Substitutions in a minibinder against a pyrophosphokinase

The starting design was a 94-residue helical minibinder set against a helix and neighbouring loops of 2-amino-4-hydroxy-6-hydroxymethyldihydropteridine pyrophosphokinase from Thermodesulfobacteriota. All structures and effects on binding were computed rather than measured, and may be mistaken.

Target sequence: MGIGSNLGERRAFCVRALRALAKTPGVTLRRWSKIYLTPPVGFASKNYFYNLVCEVETALSPQALLFRLWQIELSCGRLRRGRLADRTLDLDLLLYDDLILRDASLTLPHPRLHLRGFVLFPLVELIPEEKHPMLNKSFVSLLADLSPEEKGEIKAIGELCV

Starting design: HLSPEEEEKEEDNKQYMKNILKLLRKAKAVQNKNSEMLYKYLIKALLLLVEMLADTKSNEEILAEADGILIGFGVSESGRKLILDNVVVEMKSQ

Binder helix 2 lay along the target's Phe67, Trp70 and Leu74, formed salt bridges with its Glu73 and Arg78, and reached its loop at Ala104 and Ser105. Helix 1 met the arginine-rich target loop from Arg81 to Leu84, while helix 4 touched target Gln63, Phe67 and Gln71.

On the matter of L82V, predicted binding suffered relative to the start. Leu82, in binder helix 4, had rested against target Gln63 and Phe67, and the valine design could not be placed reliably. The shorter side chain may have fallen short of that surface. Leucine stayed.

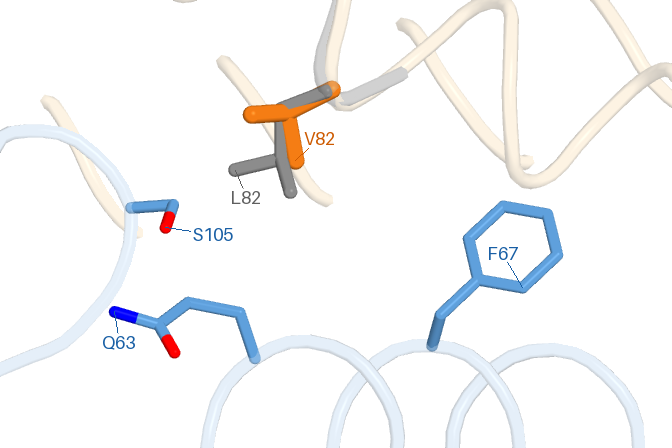
L82V, with the old side chain in gray, the new one in orange and target Gln63, Phe67 and Ser105 in blue. Each close-up shows one of several predicted models, with close polar atoms joined by dashes; the text goes by what most predictions agree on, which may be fewer bonds.

I83V had little predicted consequence for complex formation. Ile83 in binder helix 4 had only grazed target Phe67, and valine made no lasting contact, so there was probably little to lose. The start remained the running best.

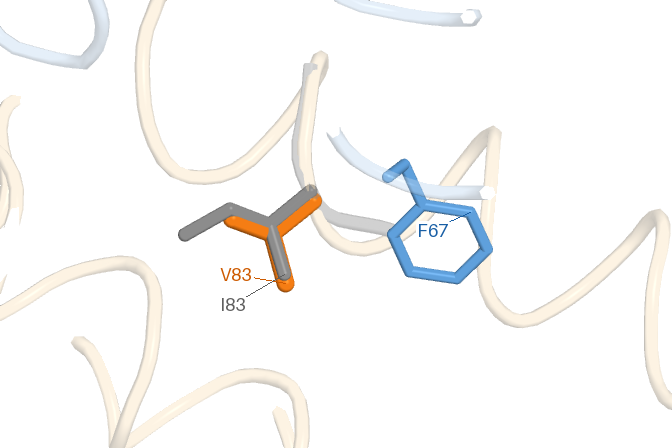
I83V beside target Phe67.

The computed change in binding for E36K was a decrease. Glu36 in binder helix 2 had made a backbone-to-backbone hydrogen bond with target Ala104 and leaned on Ser105 and Leu106. Lysine gave no dependable pose and was dropped; a long, positive side chain perhaps suited this spot poorly.

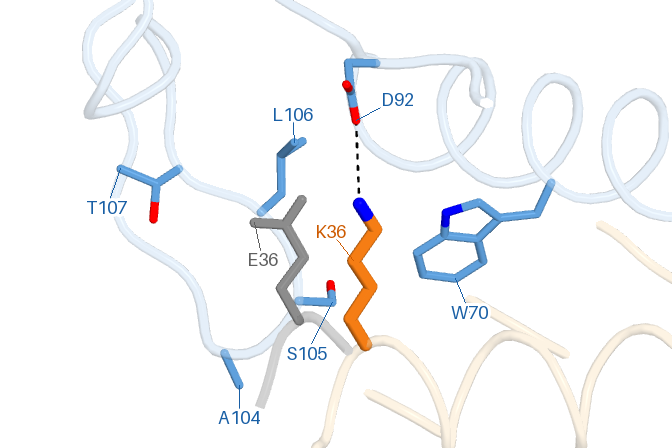
E36K with target Trp70, Asp92 and Ala104 to Thr107.

With N19I/E36M, predicted binding was about the same. In binder helix 1, Ile19 kept asparagine's contact with target Leu84 but could not hydrogen-bond to the Gly82 backbone. Binder Met36 merely brushed target Ala104 to Thr107, and the binder's Asp12, Tyr16 and Tyr39 lost contact with target Arg81, Gly82 and Trp70, respectively. These losses did not explain the level outcome, and neither substitution was kept.

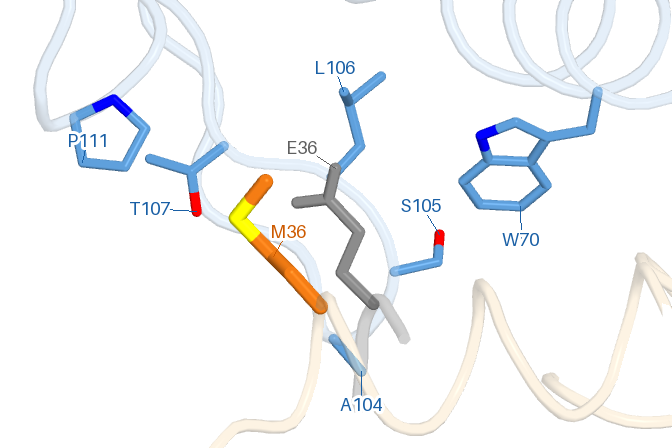
E36M with target Trp70, Ala104 to Thr107 and Pro111.

For modelled complex formation, K40R made no real difference. Like lysine, Arg40 in binder helix 2 lay against target Trp70 and paired with Glu73. It added a salt bridge to target Asp92 and a hydrogen bond to the Leu91 backbone, and binder Glu36 now touched Trp70. The extra contacts brought no evident advantage, so lysine stayed.

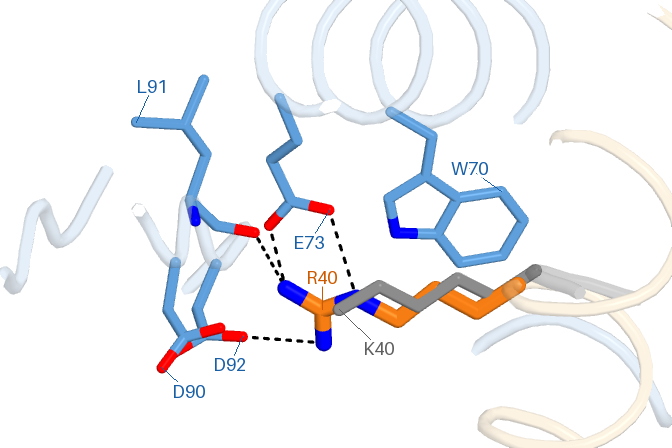
K40R among target Trp70, Glu73, Leu91 and Asp92.

For N86Y, computed binding decreased. Asn86 in binder helix 4 had sat against target Phe67, and the tyrosine design had no trustworthy placement. Its ring may have been too bulky there, and it was set aside.

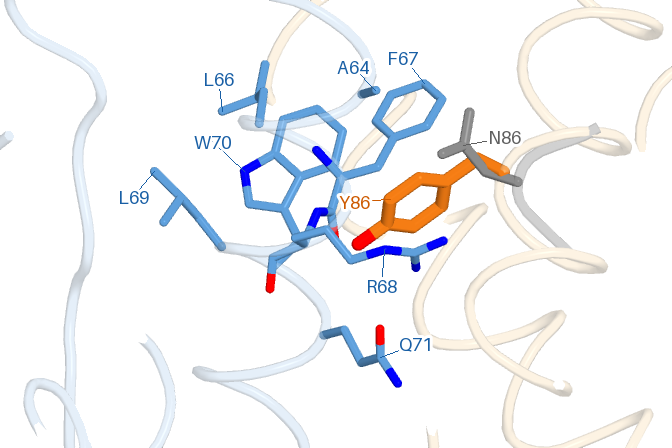
N86Y overlaid on the earlier pose, near target Ala64, Phe67, Arg68 and Gln71.

In the case of E36T, predicted binding improved. Binder Thr36 kept the backbone hydrogen bond to target Ala104, traded contact with Leu106 for Trp70, and added a hydrogen bond to the Ser105 backbone. Elsewhere, binder Asp12 gained a salt bridge with target Arg83. A short side chain bearing a hydroxyl seemed to fit this loop better than the longer glutamate, lysine or methionine. This design became the running best.

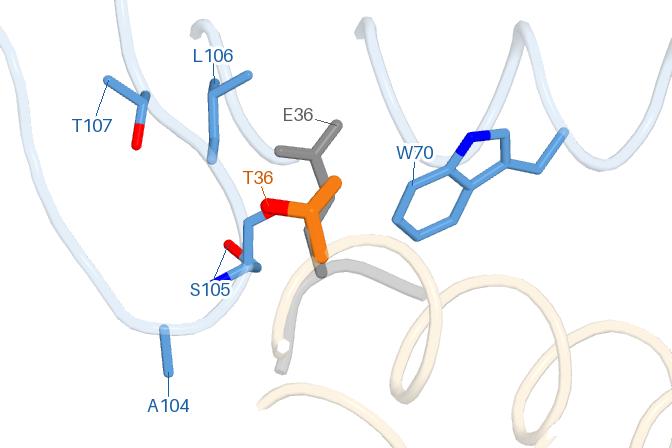
E36T beside target Trp70, Ala104, Ser105 and Leu106.

The predicted consequence of N86E, made on the E36T design, was a large loss in complex formation. No reliable pose emerged to show what became of the contact between binder Asn86 and target Phe67. Taken with the tyrosine result, this suggested a preference for a compact, neutral residue, and asparagine stayed.

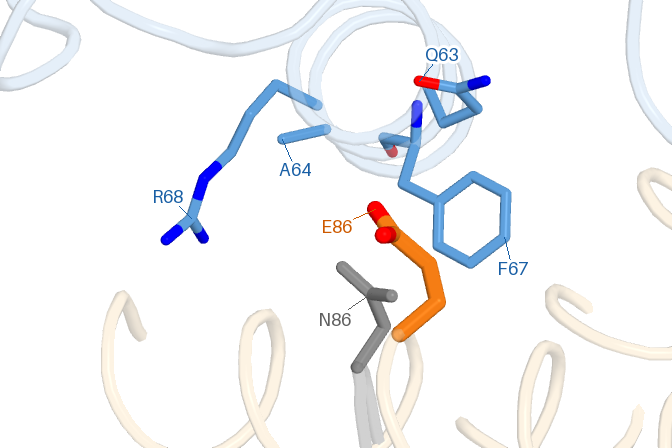
N86E overlaid on the earlier pose, with target Gln63, Ala64, Phe67 and Arg68.

The computed change in binding for D12E was negligible. In binder helix 1, glutamate still lay against target Arg81 but lacked aspartate's salt bridge to Arg83. Keeping a negative charge near this basic loop may have been enough. The running best was unchanged.

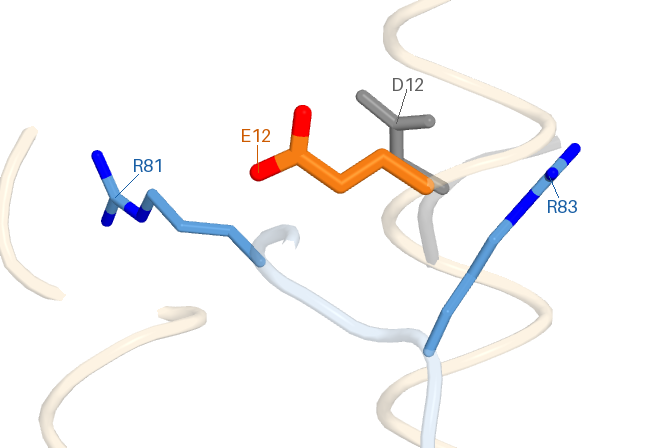
D12E with target Arg81 and Arg83.

As for E11D, predicted binding suffered badly. Glu11 in binder helix 1 had formed a salt bridge with target Arg83 in the running best, and the aspartate design could not be placed with confidence. Shorter reach or aspartate's weaker tendency to form helices could have been responsible. Glutamate was retained.

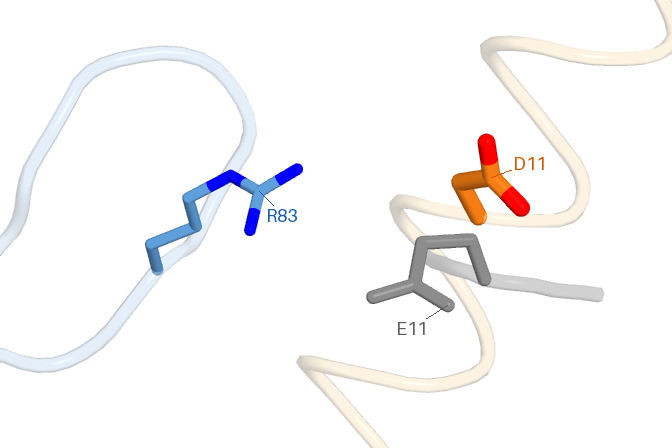
E11D beside target Arg83.

K40S brought a large loss in modelled complex formation. Binder Lys40 had lain on target Trp70 while pairing with Glu73, and serine probably lacked the length and charge for either role. The design found no convincing pose and was dropped.

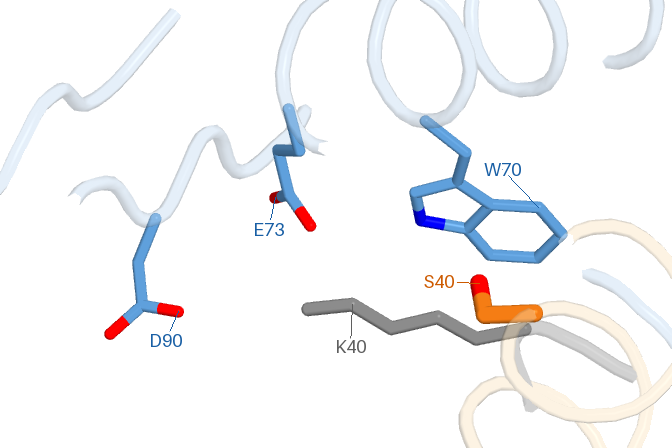
K40S overlaid on the earlier pose, with target Trp70, Glu73 and Asp90.

For D12Q/L48I, computed binding fell sharply. Binder Asp12 had engaged target Arg81 and Arg83, and Leu48 in binder helix 2 had touched target Leu74. One substitution removed a charge and the other put a beta-branched residue in a helix, but their effects could not be separated. The pose was uncertain, and neither was kept.

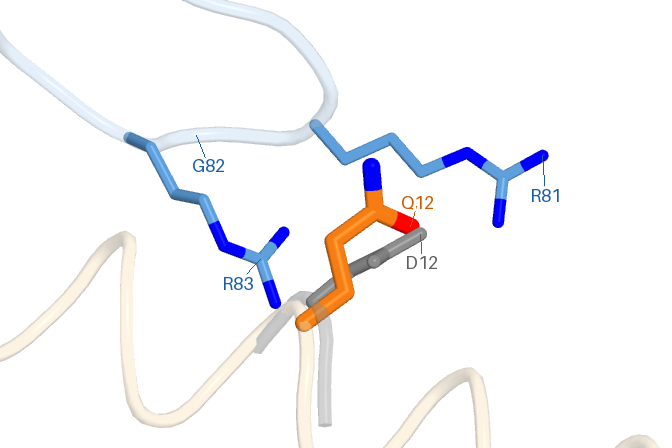
D12Q overlaid on the earlier pose, near target Arg81, Gly82 and Arg83.

On the matter of E8Q/K40D, predicted binding suffered heavily, and no reliable pose remained. Glu8 in binder helix 1 lost the charge it had used to pair with target Arg81, while binder position 40 turned negative near target Glu73. Repulsion there was plausible, though either substitution could have contributed. Both were discarded.

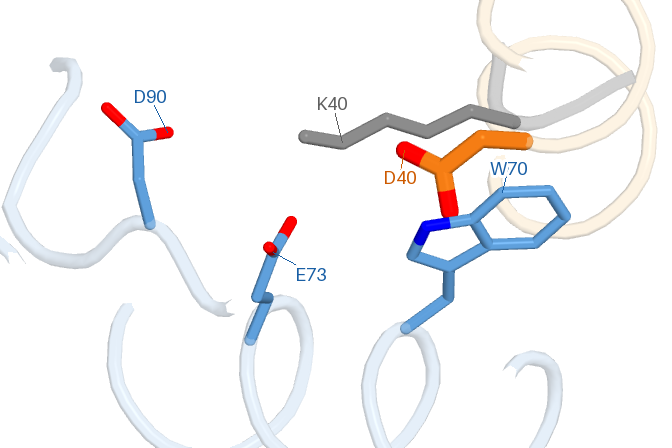
K40D overlaid on the earlier pose, with target Trp70, Glu73 and Asp90.

The expected consequence of K40L for complex formation was a large loss. Leucine could in principle have covered target Trp70 as binder Lys40 had, but it offered Glu73 no charge, and the design had no dependable placement. Only arginine had matched lysine, implying a need for a long, positive side chain. Lysine stayed.

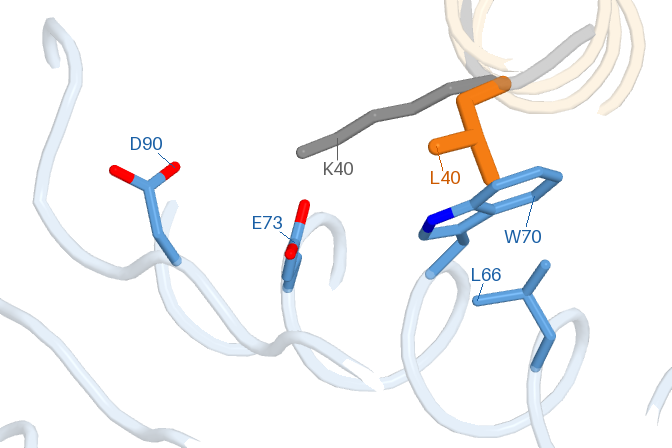
K40L overlaid on the earlier pose, among target Leu66, Trp70, Glu73 and Asp90.

The computed change in binding for E90F was an increase. Glu90 in binder helix 4 had hydrogen-bonded to target Gln71, and phenylalanine lay against that same residue instead. Covering it with a ring was apparently worth more than a polar bond that competes with water. E90F joined E36T in the running best.

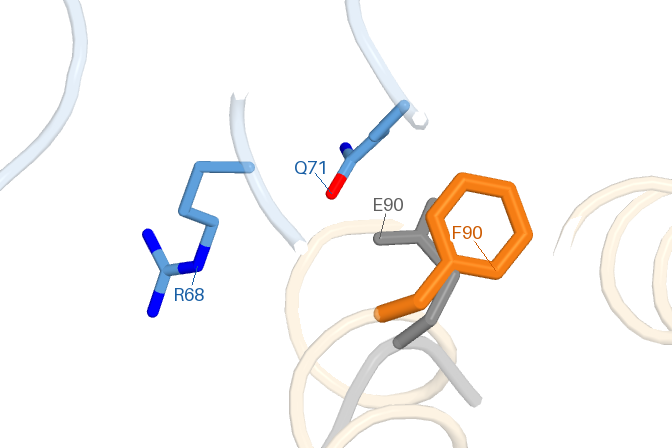
E90F beside target Arg68 and Gln71.

With M37A/I43F, predicted binding improved greatly. In binder helix 2, position 37 made no persistent target contact before or after, while Phe43 met target Phe67 and Trp70 as isoleucine had. Binder Asn86 gained a hydrogen bond to target Arg68 and binder Val89 settled against that arginine, although binder Lys40 lost its salt bridge to target Glu73. A larger ring may have filled the aromatic patch better, but neither substitution was tested alone. Both were carried forward.

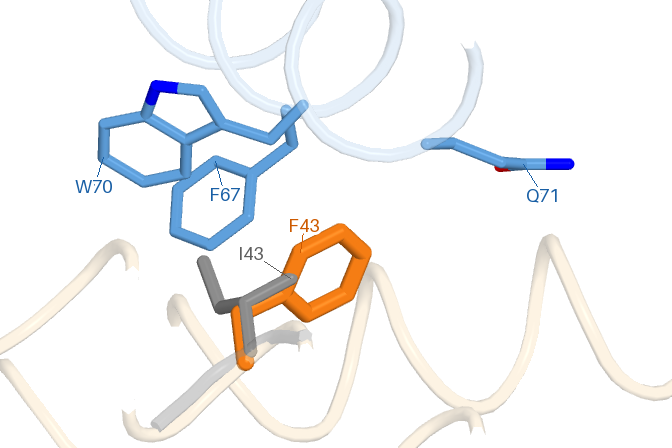
I43F with target Phe67, Trp70 and Gln71.

Y39F made essentially no difference to predicted complex formation. Phe39 in binder helix 2 kept tyrosine's contacts with target Trp70, Ala104 and Ser105, suggesting that the hydroxyl mattered little. The contacts of binder Asn86 and Val89 with target Arg68 disappeared, so these were probably not essential either. Tyrosine was retained.

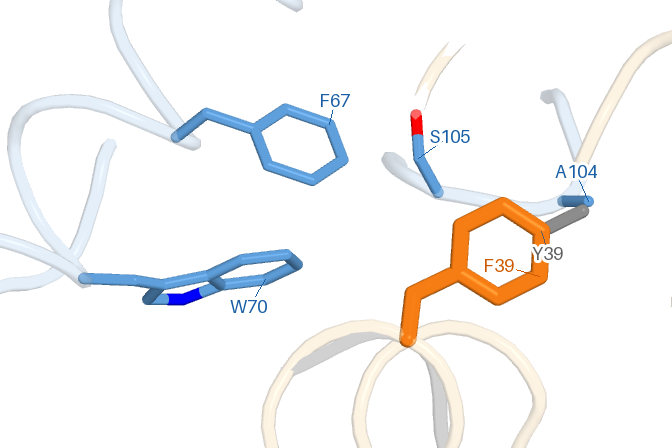
Y39F among target Phe67, Trp70, Ala104 and Ser105.

The best design overall was E36T/M37A/I43F/E90F, which had a confidently modelled interface and was predicted to bind far better than the start.

Final design: HLSPEEEEKEEDNKQYMKNILKLLRKAKAVQNKNSTALYKYLFKALLLLVEMLADTKSNEEILAEADGILIGFGVSESGRKLILDNVVVFMKSQ

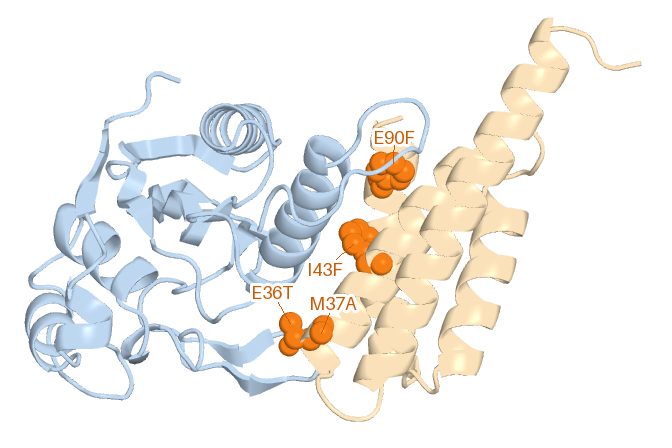
The final complex, with the target in pale blue, the binder in pale orange and the side chains of E36T/M37A/I43F/E90F as orange spheres.

The predictions favored a binder that covered the target helix from Phe67 to Leu74 with aromatic and other nonpolar side chains. On the binder, that meant phenylalanine at 43 (tested only alongside Ala37), tyrosine or phenylalanine at 39, phenylalanine at 90 and leucine at 82, with Leu47 and Leu48 over target Leu74. Around this core they favored threonine at binder position 36 for backbone hydrogen bonds to the target loop, a compact asparagine at 86, and lysine or arginine at 40, even though that position's salt bridge did not persist. Acidic residues on helix 1 remained opposite target Arg81 and Arg83.

The predictions went against short or uncharged residues at binder position 40, lysine at 36, tyrosine or glutamate at 86, and shortening Leu82 or Glu11. Removing the charge at binder position 8 or 12 also fared poorly, though each was tried only with a second substitution.